# Recognizing a helical surface on the bin3 invertase

A tryptophan, with its broad indole ring, stands at one end of the site examined here, near the start of a long helix. The target is the putative transposon Tn552 DNA-invertase bin3 from Lachnospiraceae, and its partner is a helical minibinder of 67 residues.

Target sequence: MSKTYGYARVSSKEQHLDRQILRLQEYVEKDQIIVDKQSGATLERPGYQALKGQLGLRAGDVLYICSLDRLSRNKNDLKNEIRWFQEHDVRLMILDLPTSMIQVPKGQEWIIQMVENILIEVLASIAENERNTTRQRQRGNRSRPDER

Starting binder: MREEFREALKHLSKKDLKIILRELASKIKDYDSEDAEELERMAEDDDASNEELIDFIVEYVSEILGW

Folding the sequences together gives this model.
């Protein structure tokens, strides 16, 4: 039987934990919402690490978060975290990314996990390529461009 | 990966495919407004078929990720 968890994280400058809790409570019982407070310059996340431990999230479980930056602010770390959820069959629901919450038939959850992972990779790639113009060169490629 | 992505999108409704297009447009708007406008135009095309939406999404993602 799958379990549903929530995860909330606040920085030392961010004091709106109650708002994250209220949003998550629409989907998750309050006692299943794990909270971390980020201290200073360290990236310690004991609650998050406990969720990823053997006594935490299991295949078929669901994790709700408000936004991707609650997992990591670093693109490479974020990609690794998303891969972890996919590899362990944990469904990640992101309130600020409605595509992550698209409903699919039972047994077809892989569809949303794949779509979500790919969209996150696209967004990360575009943000990183802001200092790189490779994307504009791809618009000139000969395969079916977006013009007709 | 390209074909696996296409197969996944085939399971989604037109409404959900448009949600994907709108979310992409919203998130990339500050990085590439031209692409964002194109994604929004496709999302608002009431005459587009599911296959046309899928093809557009697959082509766009493939170009960005280098598939």
């Amino acid at each position: 039987m799958s379990k549903t968890y929530g995860y909330a994280r606040v920085s030392s400058k961010e004091q709106h934990l109650d708002r994250q809790i209220l949003r998550l409570q629409e989907y998750v019982e309050k006692d299943q919402i794990i909270v971390d407070k980020q201290s200073g310059a360290t990236l310690e996340r004991p609650g998050y690490q406990a969720l990823k431990g053997q006594l935490g999230l299991r295949a078929g479980d669901v994790l709700y978060i408000c936004s991707l930056d609650r997992l990591s602010r670093n693109k490479n770390d974020l990609k690794n975290e998303i891969r972890w959820f996919q590899e362990h069959d944990v469904r990640l629901m992101i309130l600020d990314l409605p595509t992550s919450m698209i409903q699919v038939p039972k047994g077809q959850e892989w569809i949303i996990q794949m779509v979500e992972n790919i969209l996150i990779e696209v967004l990360a790639s575009i943000a990183e390529n802001e200092r790189n113009t490779t994307r504009q060169r791809q618009r000139g490629n000969r395969s079916r461009p977006d013009e007709r | 990966m390209r074909e696996e992505f296409r197969e996944a999108l085939k399971h989604l409704s037109k409404k959900d495919l448009k949600i994907i297009l709108r979310e992409l447009a919203s998130k990339i708007k500050d990085y590439d407004s031209e692409d964002a406008e194109e994604l929004e135009r496709m999302a608002e095309d009431d005459d587009a078929s599911n296959e046309e939406l899928i093809d557009f999404i697959v082509e766009y993602v493939s170009e960005i990720l280098g598939w």

All structures and outcomes here come from computational prediction, and none is measured. Each mutant carries one replacement in the working design, meaning the best binder so far, and is compared with that design.

## The edge of the binder's fourth helix

On a first look, tyrosine 60 to methionine seems to help predicted binding. The starting binder has no reliable placement on the target, whereas the mutant settles into one. Its Met60 makes no lasting contact with the target, so the contacts do not explain the gain, which may be indirect. The mutant becomes the working design.

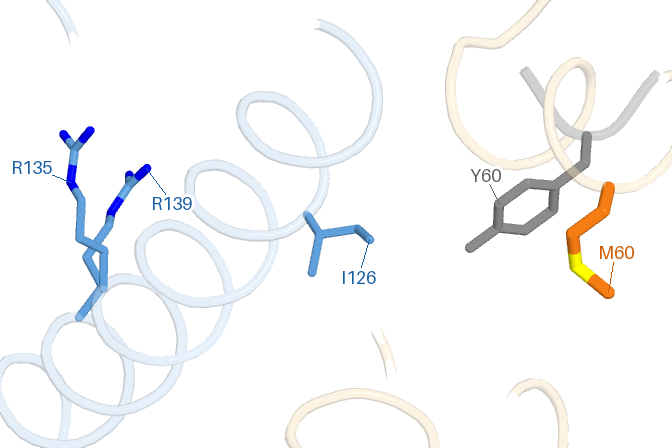
Tyrosine 60 to methionine, with the old side chain in gray, the new one in orange, and target Ile126, Arg135 and Arg139 in blue. Each close-up shows one of several predicted models, with close polar atoms joined by dashes; the text follows the consensus of the predictions, so the two can differ.

## The nonpolar patch around target Ile111 and Val115

Following alanine 8 to isoleucine, the binder is expected to hold the target far less tightly. Ala8, in the binder's first helix, nestles against target Trp110, Ile111 and Met114, and with isoleucine there the complex loses its defined arrangement. The space probably admits a methyl group but not a larger, branched side chain. Alanine stays.

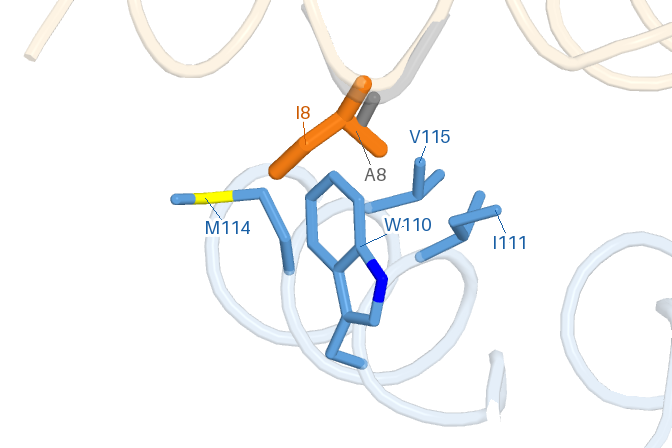
Alanine 8 to isoleucine, overlaid on the earlier pose, with target Trp110, Ile111, Met114 and Val115.

Carrying isoleucine 20 to glutamate, the mutant is predicted to be a much weaker binder than the working design. Ile20, in the binder's second helix, lies against target Thr99, Ile102 and Val115, while the mutant finds no convincing placement. Burying a carboxylate on this largely nonpolar surface would strip away its water with little in return, a likely reason for the loss.

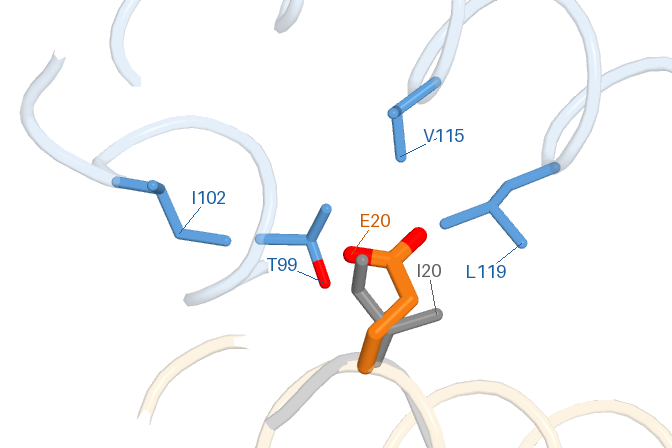
Isoleucine 20 to glutamate, overlaid on the earlier pose, with target Thr99, Ile102, Val115 and Leu119.

The replacement of leucine 12 by methionine leaves the modelled complex about as stable as before. From a binder loop, Leu12 touches target Ile111. Methionine also reaches Ile102 and Val115, and binder Ile19 comes against target Ile102. The wider contact brings no clear benefit, perhaps because a flexible chain costs more to immobilize, and leucine is retained.

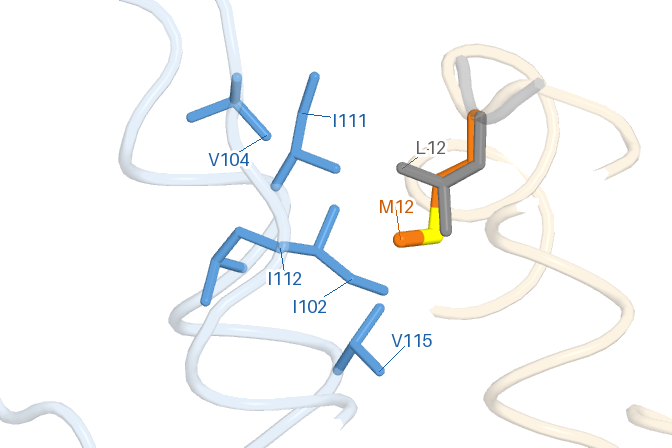
Leucine 12 to methionine, with target Ile102, Ile111 and Val115.

Against the target, the phenylalanine 5 to asparagine mutant performs far worse in prediction than the working design. Phe5 extends from the binder's first helix onto target Val115 and Ile118. With the small, polar asparagine, the binder's position becomes uncertain, which suggests that the ring serves as a hydrophobic anchor.

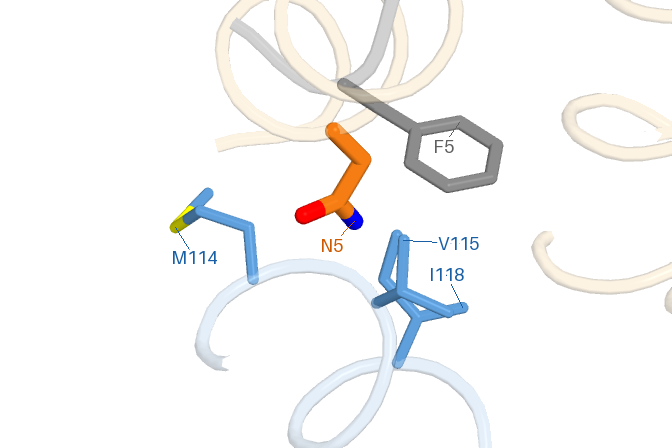
Phenylalanine 5 to asparagine, with target Met114, Val115 and Ile118.

## The target segment from Leu97 to Ile102

Aspartate 16 to tryptophan seems to hurt predicted binding severely. Asp16, early in the binder's second helix, rests on target Ile102, and the mutant has no dependable binding mode. Although an isoleucine neighbour might appear to invite a hydrophobic partner, the indole may simply be too bulky here.

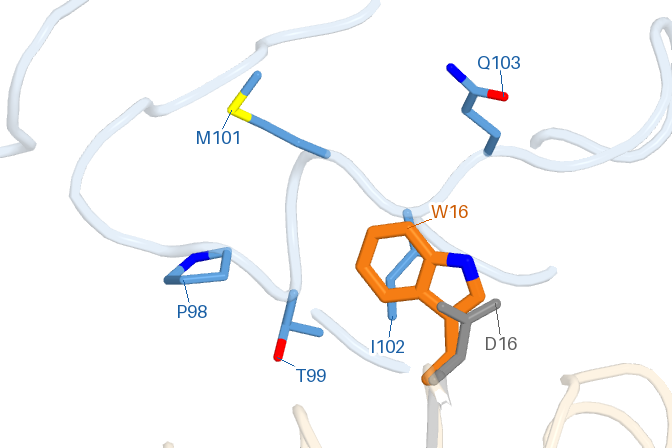
Aspartate 16 to tryptophan, overlaid on the earlier pose, with target Pro98, Thr99, Met101, Ile102 and Gln103.

Following glutamate 23 to aspartate, the binder is predicted to bind much more tightly. Glu23, in the binder's second helix, touches target Leu97 and hydrogen-bonds to the backbone and side chain of Thr99. Aspartate preserves these interactions and also meets target Pro98. Shorter by a methylene group, it plausibly draws the surfaces closer and gives up less freedom on binding. Asp23 joins Met60 in the working design.

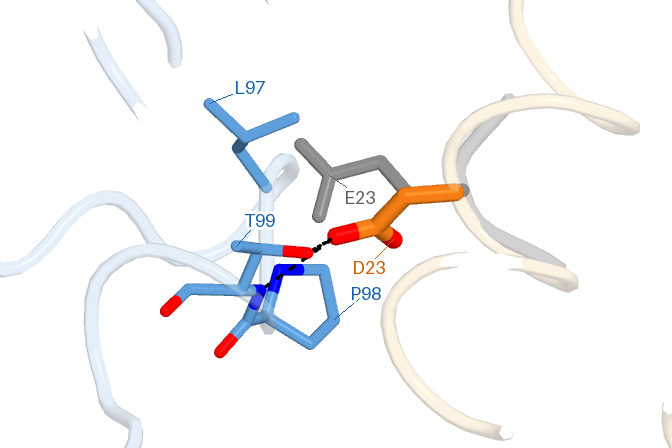
Glutamate 23 to aspartate, with target Leu97, Pro98 and Thr99.

With aspartate 16 to glutamate, the computed affinity is probably little different from that of the working design. Either acid leans on target Ile102, although binder Ile20 loses touch with that residue in the mutant. The exact reach of the carboxylate appears to matter less here than at position 23, where it has hydrogen bonds to satisfy. Asp16 remains.

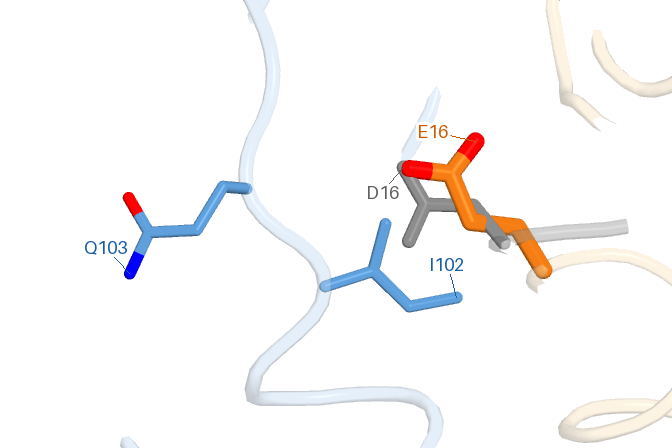
Aspartate 16 to glutamate, with target Ile102 and Gln103.

## The centre of the interface and its margins

Changing valine 61 to tryptophan greatly destabilizes the predicted complex. Val61, in the binder's fourth helix, sits against target Val122, and tryptophan touches Ile118 as well. The contacts alone do not account for the loss. One possibility is that the large ring prevents the surrounding helices from fitting closely. Valine is kept.

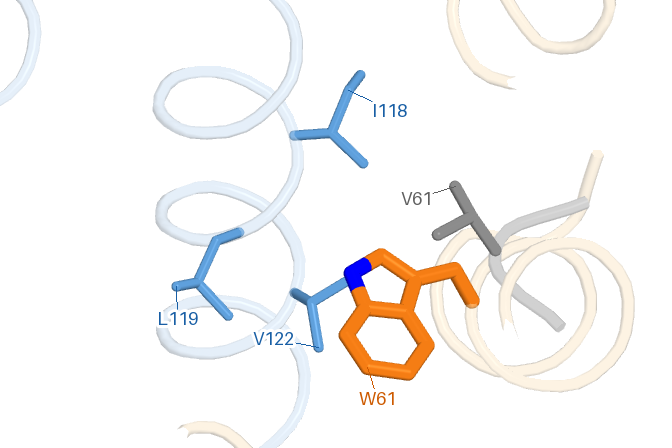
Valine 61 to tryptophan, with target Ile118, Leu119 and Val122.

The glutamate 7 to methionine mutant is computed to perform on par with the working design. Old and new side chains alike only graze target Trp110 from the binder's first helix. The position seems too peripheral for a nonpolar side chain to bury useful surface, and the replacement is not adopted.

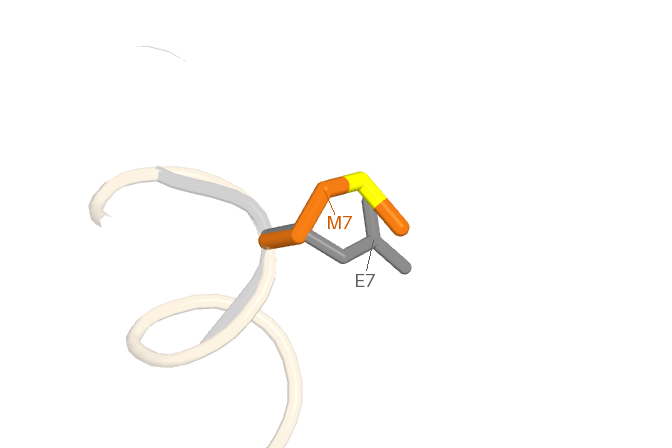
Glutamate 7 to methionine, with the old binder overlaid on the new pose and no target residue near enough to draw.

Aspartate 23 to isoleucine appears to do great harm to predicted binding. Binder Asp23 fits against target Leu97 and Pro98 while hydrogen-bonding to Thr99, whereas the mutant cannot be placed with confidence. An isoleucine side chain accepts no hydrogen bonds, so it would probably cover the threonine's backbone amide and hydroxyl without satisfying them. Aspartate stays.

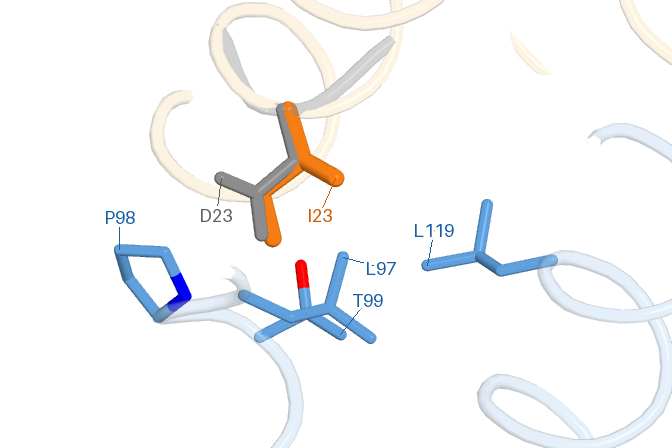
Aspartate 23 to isoleucine, overlaid on the earlier pose, with target Leu97, Pro98, Thr99 and Leu119.

## The surface around target Val122 and Ser125

After the change of leucine 65 to glycine, the binder is expected to bind less tightly. Leu65, at the end of the binder's fourth helix, covers target Glu121 and Val122, while glycine merely brushes Ser125. Binder Ile64 gains contact with target Ile126 but loses its backbone hydrogen bond to Ser125, and binder Met1 parts from target Met114. Lost packing and a looser helix end may both contribute.

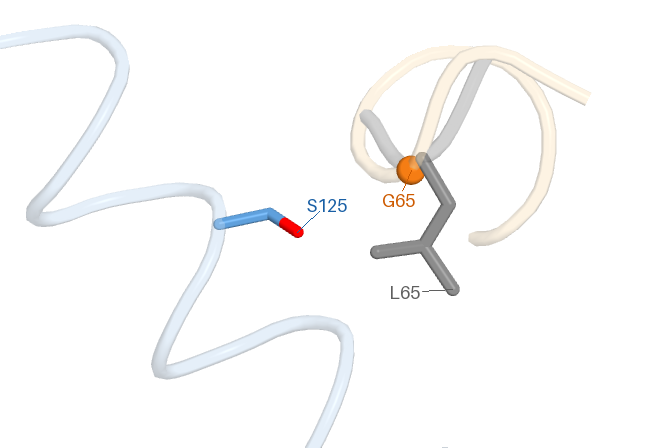
Leucine 65 to glycine, with the old binder overlaid on the new pose beside target Ser125.

Carrying isoleucine 64 to arginine, the mutant is modelled as a weaker binder than the working design. Arginine preserves this position's contact with target Val122 and its backbone hydrogen bond to Ser125, yet binder Met1 and Ala8 both lose contact with target Met114. The cost may lie in that distant loosening, or in placing a charge beside valine. Ile64 and Leu65 both remain.

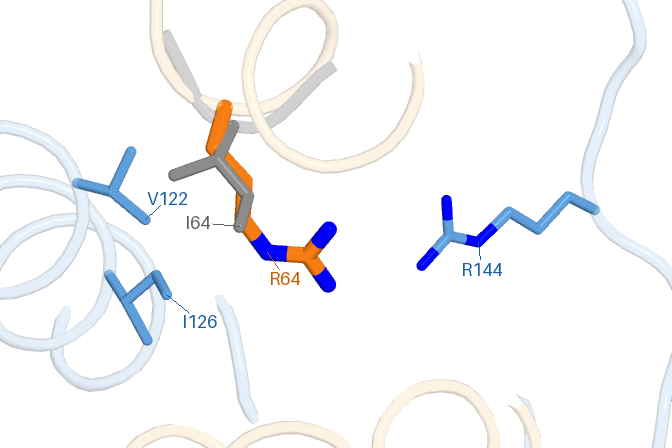
Isoleucine 64 to arginine, with the old binder overlaid on the new pose beside target Val122, Ile126 and Arg144.

## The face of the binder's second helix

The predicted outcome of isoleucine 20 to histidine is a less stable complex. Where binder Ile20 meets target Thr99, Ile102 and Val115, histidine lies against Met114, Ile118 and Glu121 and hydrogen-bonds to the last of these. The new bond belongs to a different binding orientation, so it is no simple addition to the old interface. As with glutamate, a polar group seems ill suited to the spot that isoleucine fills.

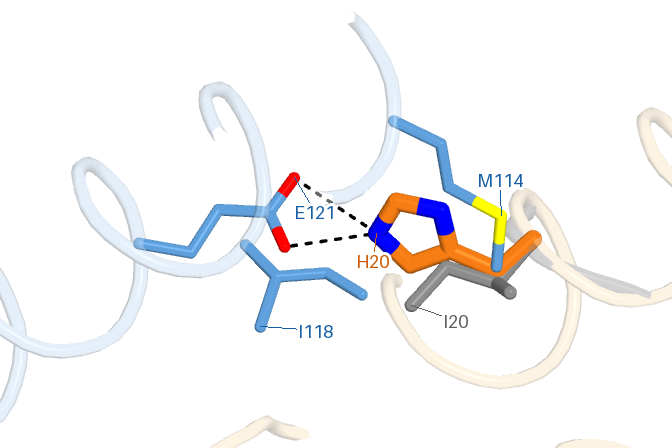
Isoleucine 20 to histidine, with the old binder overlaid on the new pose beside target Met114, Ile118 and Glu121.

Against the target, the lysine 27 to isoleucine mutant is predicted to perform better than the working design. Binder Lys27 hydrogen-bonds to the backbone of target Asp96 and touches Leu123. Isoleucine gives up the bond but engages Leu119 along with Leu123, and binder Leu24 now reaches target Val122. Covering these aliphatic side chains is apparently worth more than a hydrogen bond from a flexible lysine. Ile27 enters the working design.

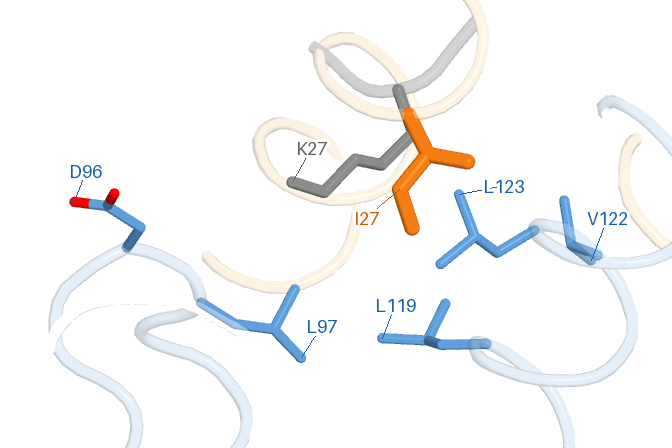
Lysine 27 to isoleucine, with target Asp96, Leu119, Val122 and Leu123.

Leucine 24 to arginine seems to weaken computed binding sharply. Binder Leu24 rests on target Leu119 and Val122, whereas arginine lies farther along, on Leu123 and Ile126, and the whole binder shifts. Its Phe5 and Ile20 pick up target Leu119, but its Met1 leaves Met114 and Ile118, and its Ala8 leaves Trp110. The long, charged side chain probably cannot be housed in the nonpolar centre. Leucine is kept.

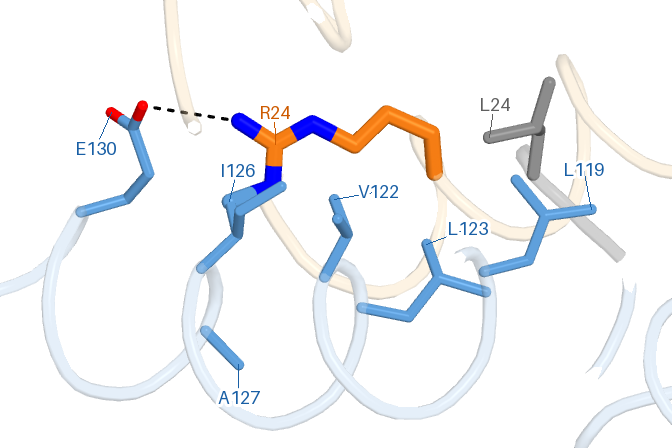
Leucine 24 to arginine, with target Leu119, Val122, Leu123 and Ile126.

## Beside target Met114, Ile102 and Ile126

Following methionine 1 to leucine, the binder is expected to bind about as tightly as the working design. At the binder's amino terminus, either residue lies against target Met114 and Ile118. A nonpolar side chain of similar size appears sufficient, with no special role for sulfur. Met1 stays.

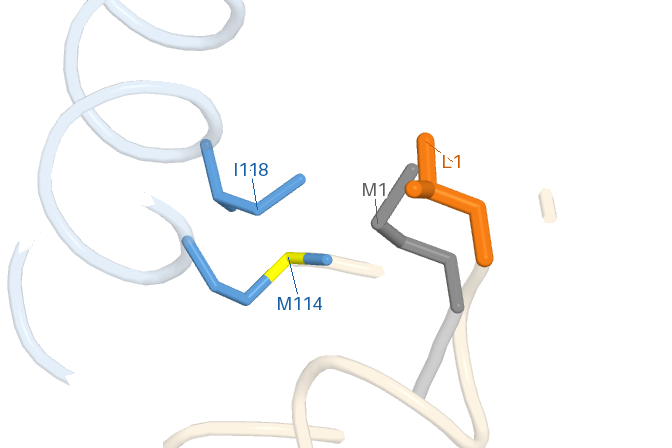
Methionine 1 to leucine, with target Met114 and Ile118.

Carrying aspartate 16 to alanine, the binder is much the same as the working design in predicted affinity. Alanine still touches target Ile102, though binder Glu4 loses contact with target Met114, and binder Leu24 with target Leu119. Taken with the glutamate and tryptophan mutants, this suggests that position 16 needs no charge but has a size limit. The working design is unchanged.

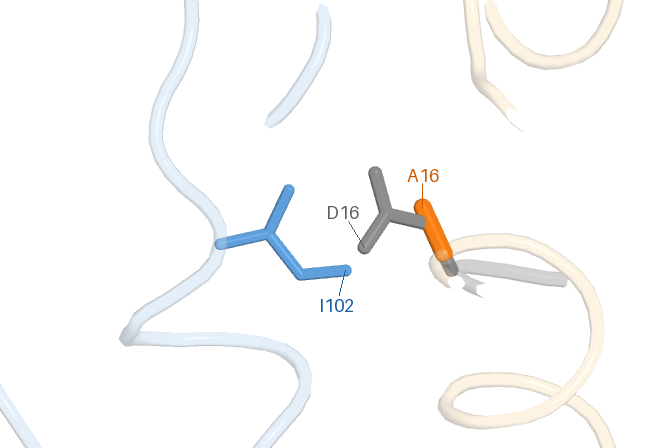
Aspartate 16 to alanine, with target Ile102.

Changing isoleucine 64 to tryptophan leaves the modelled stability of the complex essentially unaltered. The binder's backbone hydrogen bond to target Ser125 persists, while the side chain trades Val122 for Ile126. Binder Leu24 also loses target Val122. There seems to be room for a large ring here, with gains and losses roughly balanced, and isoleucine is retained.

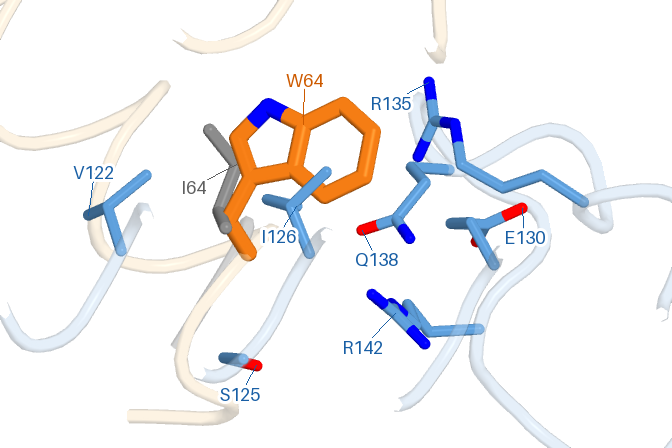
Isoleucine 64 to tryptophan, with target Val122, Ser125 and Ile126.

## The interface as a whole

The best design combines tyrosine 60 to methionine, glutamate 23 to aspartate and lysine 27 to isoleucine. It has a confidently modelled interface and is predicted to bind far better than the starting binder.

Final binder: MREEFREALKHLSKKDLKIILRDLASIIKDYDSEDAEELERMAEDDDASNEELIDFIVEMVSEILGW

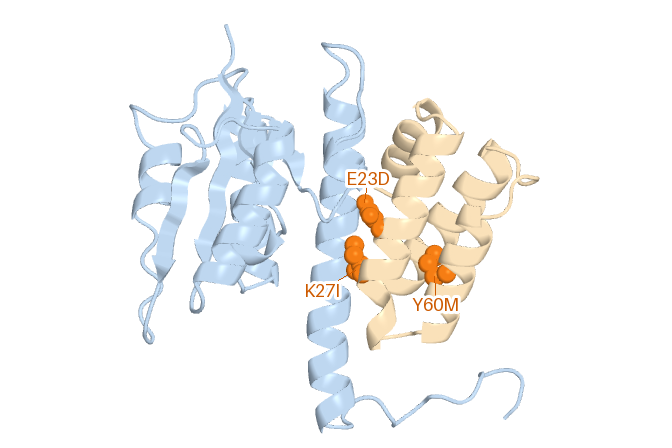
The final complex, with the target in pale blue, the binder in pale orange, and the side chains of binder Met60, Asp23 and Ile27 as orange spheres.

The predictions favor a closely fitted nonpolar face along the target helix from Trp110 to Ile126. On the binder, this means an aromatic ring at position 5, a small side chain at 8, a compact one at 61, and aliphatic side chains at 20, 24, 27 and 65. Beside that face they favor a polar anchor at position 23, where aspartate hydrogen-bonds to target Thr99 and fares much better than glutamate or isoleucine. Methionine is preferred to tyrosine at 60, for reasons the contacts leave open.

Binder positions 1, 7, 12, 16 and 64 accept some variation without predicted gain. The changes to avoid are charged or polar side chains at 5, 20, 24 and 64, glycine at 65, a nonpolar residue at 23, and bulky residues at 8, 16 and 61. On this surface, added hydrophobicity is favored only where it fits the available space and leaves the hydrogen bonding to target Thr99 intact.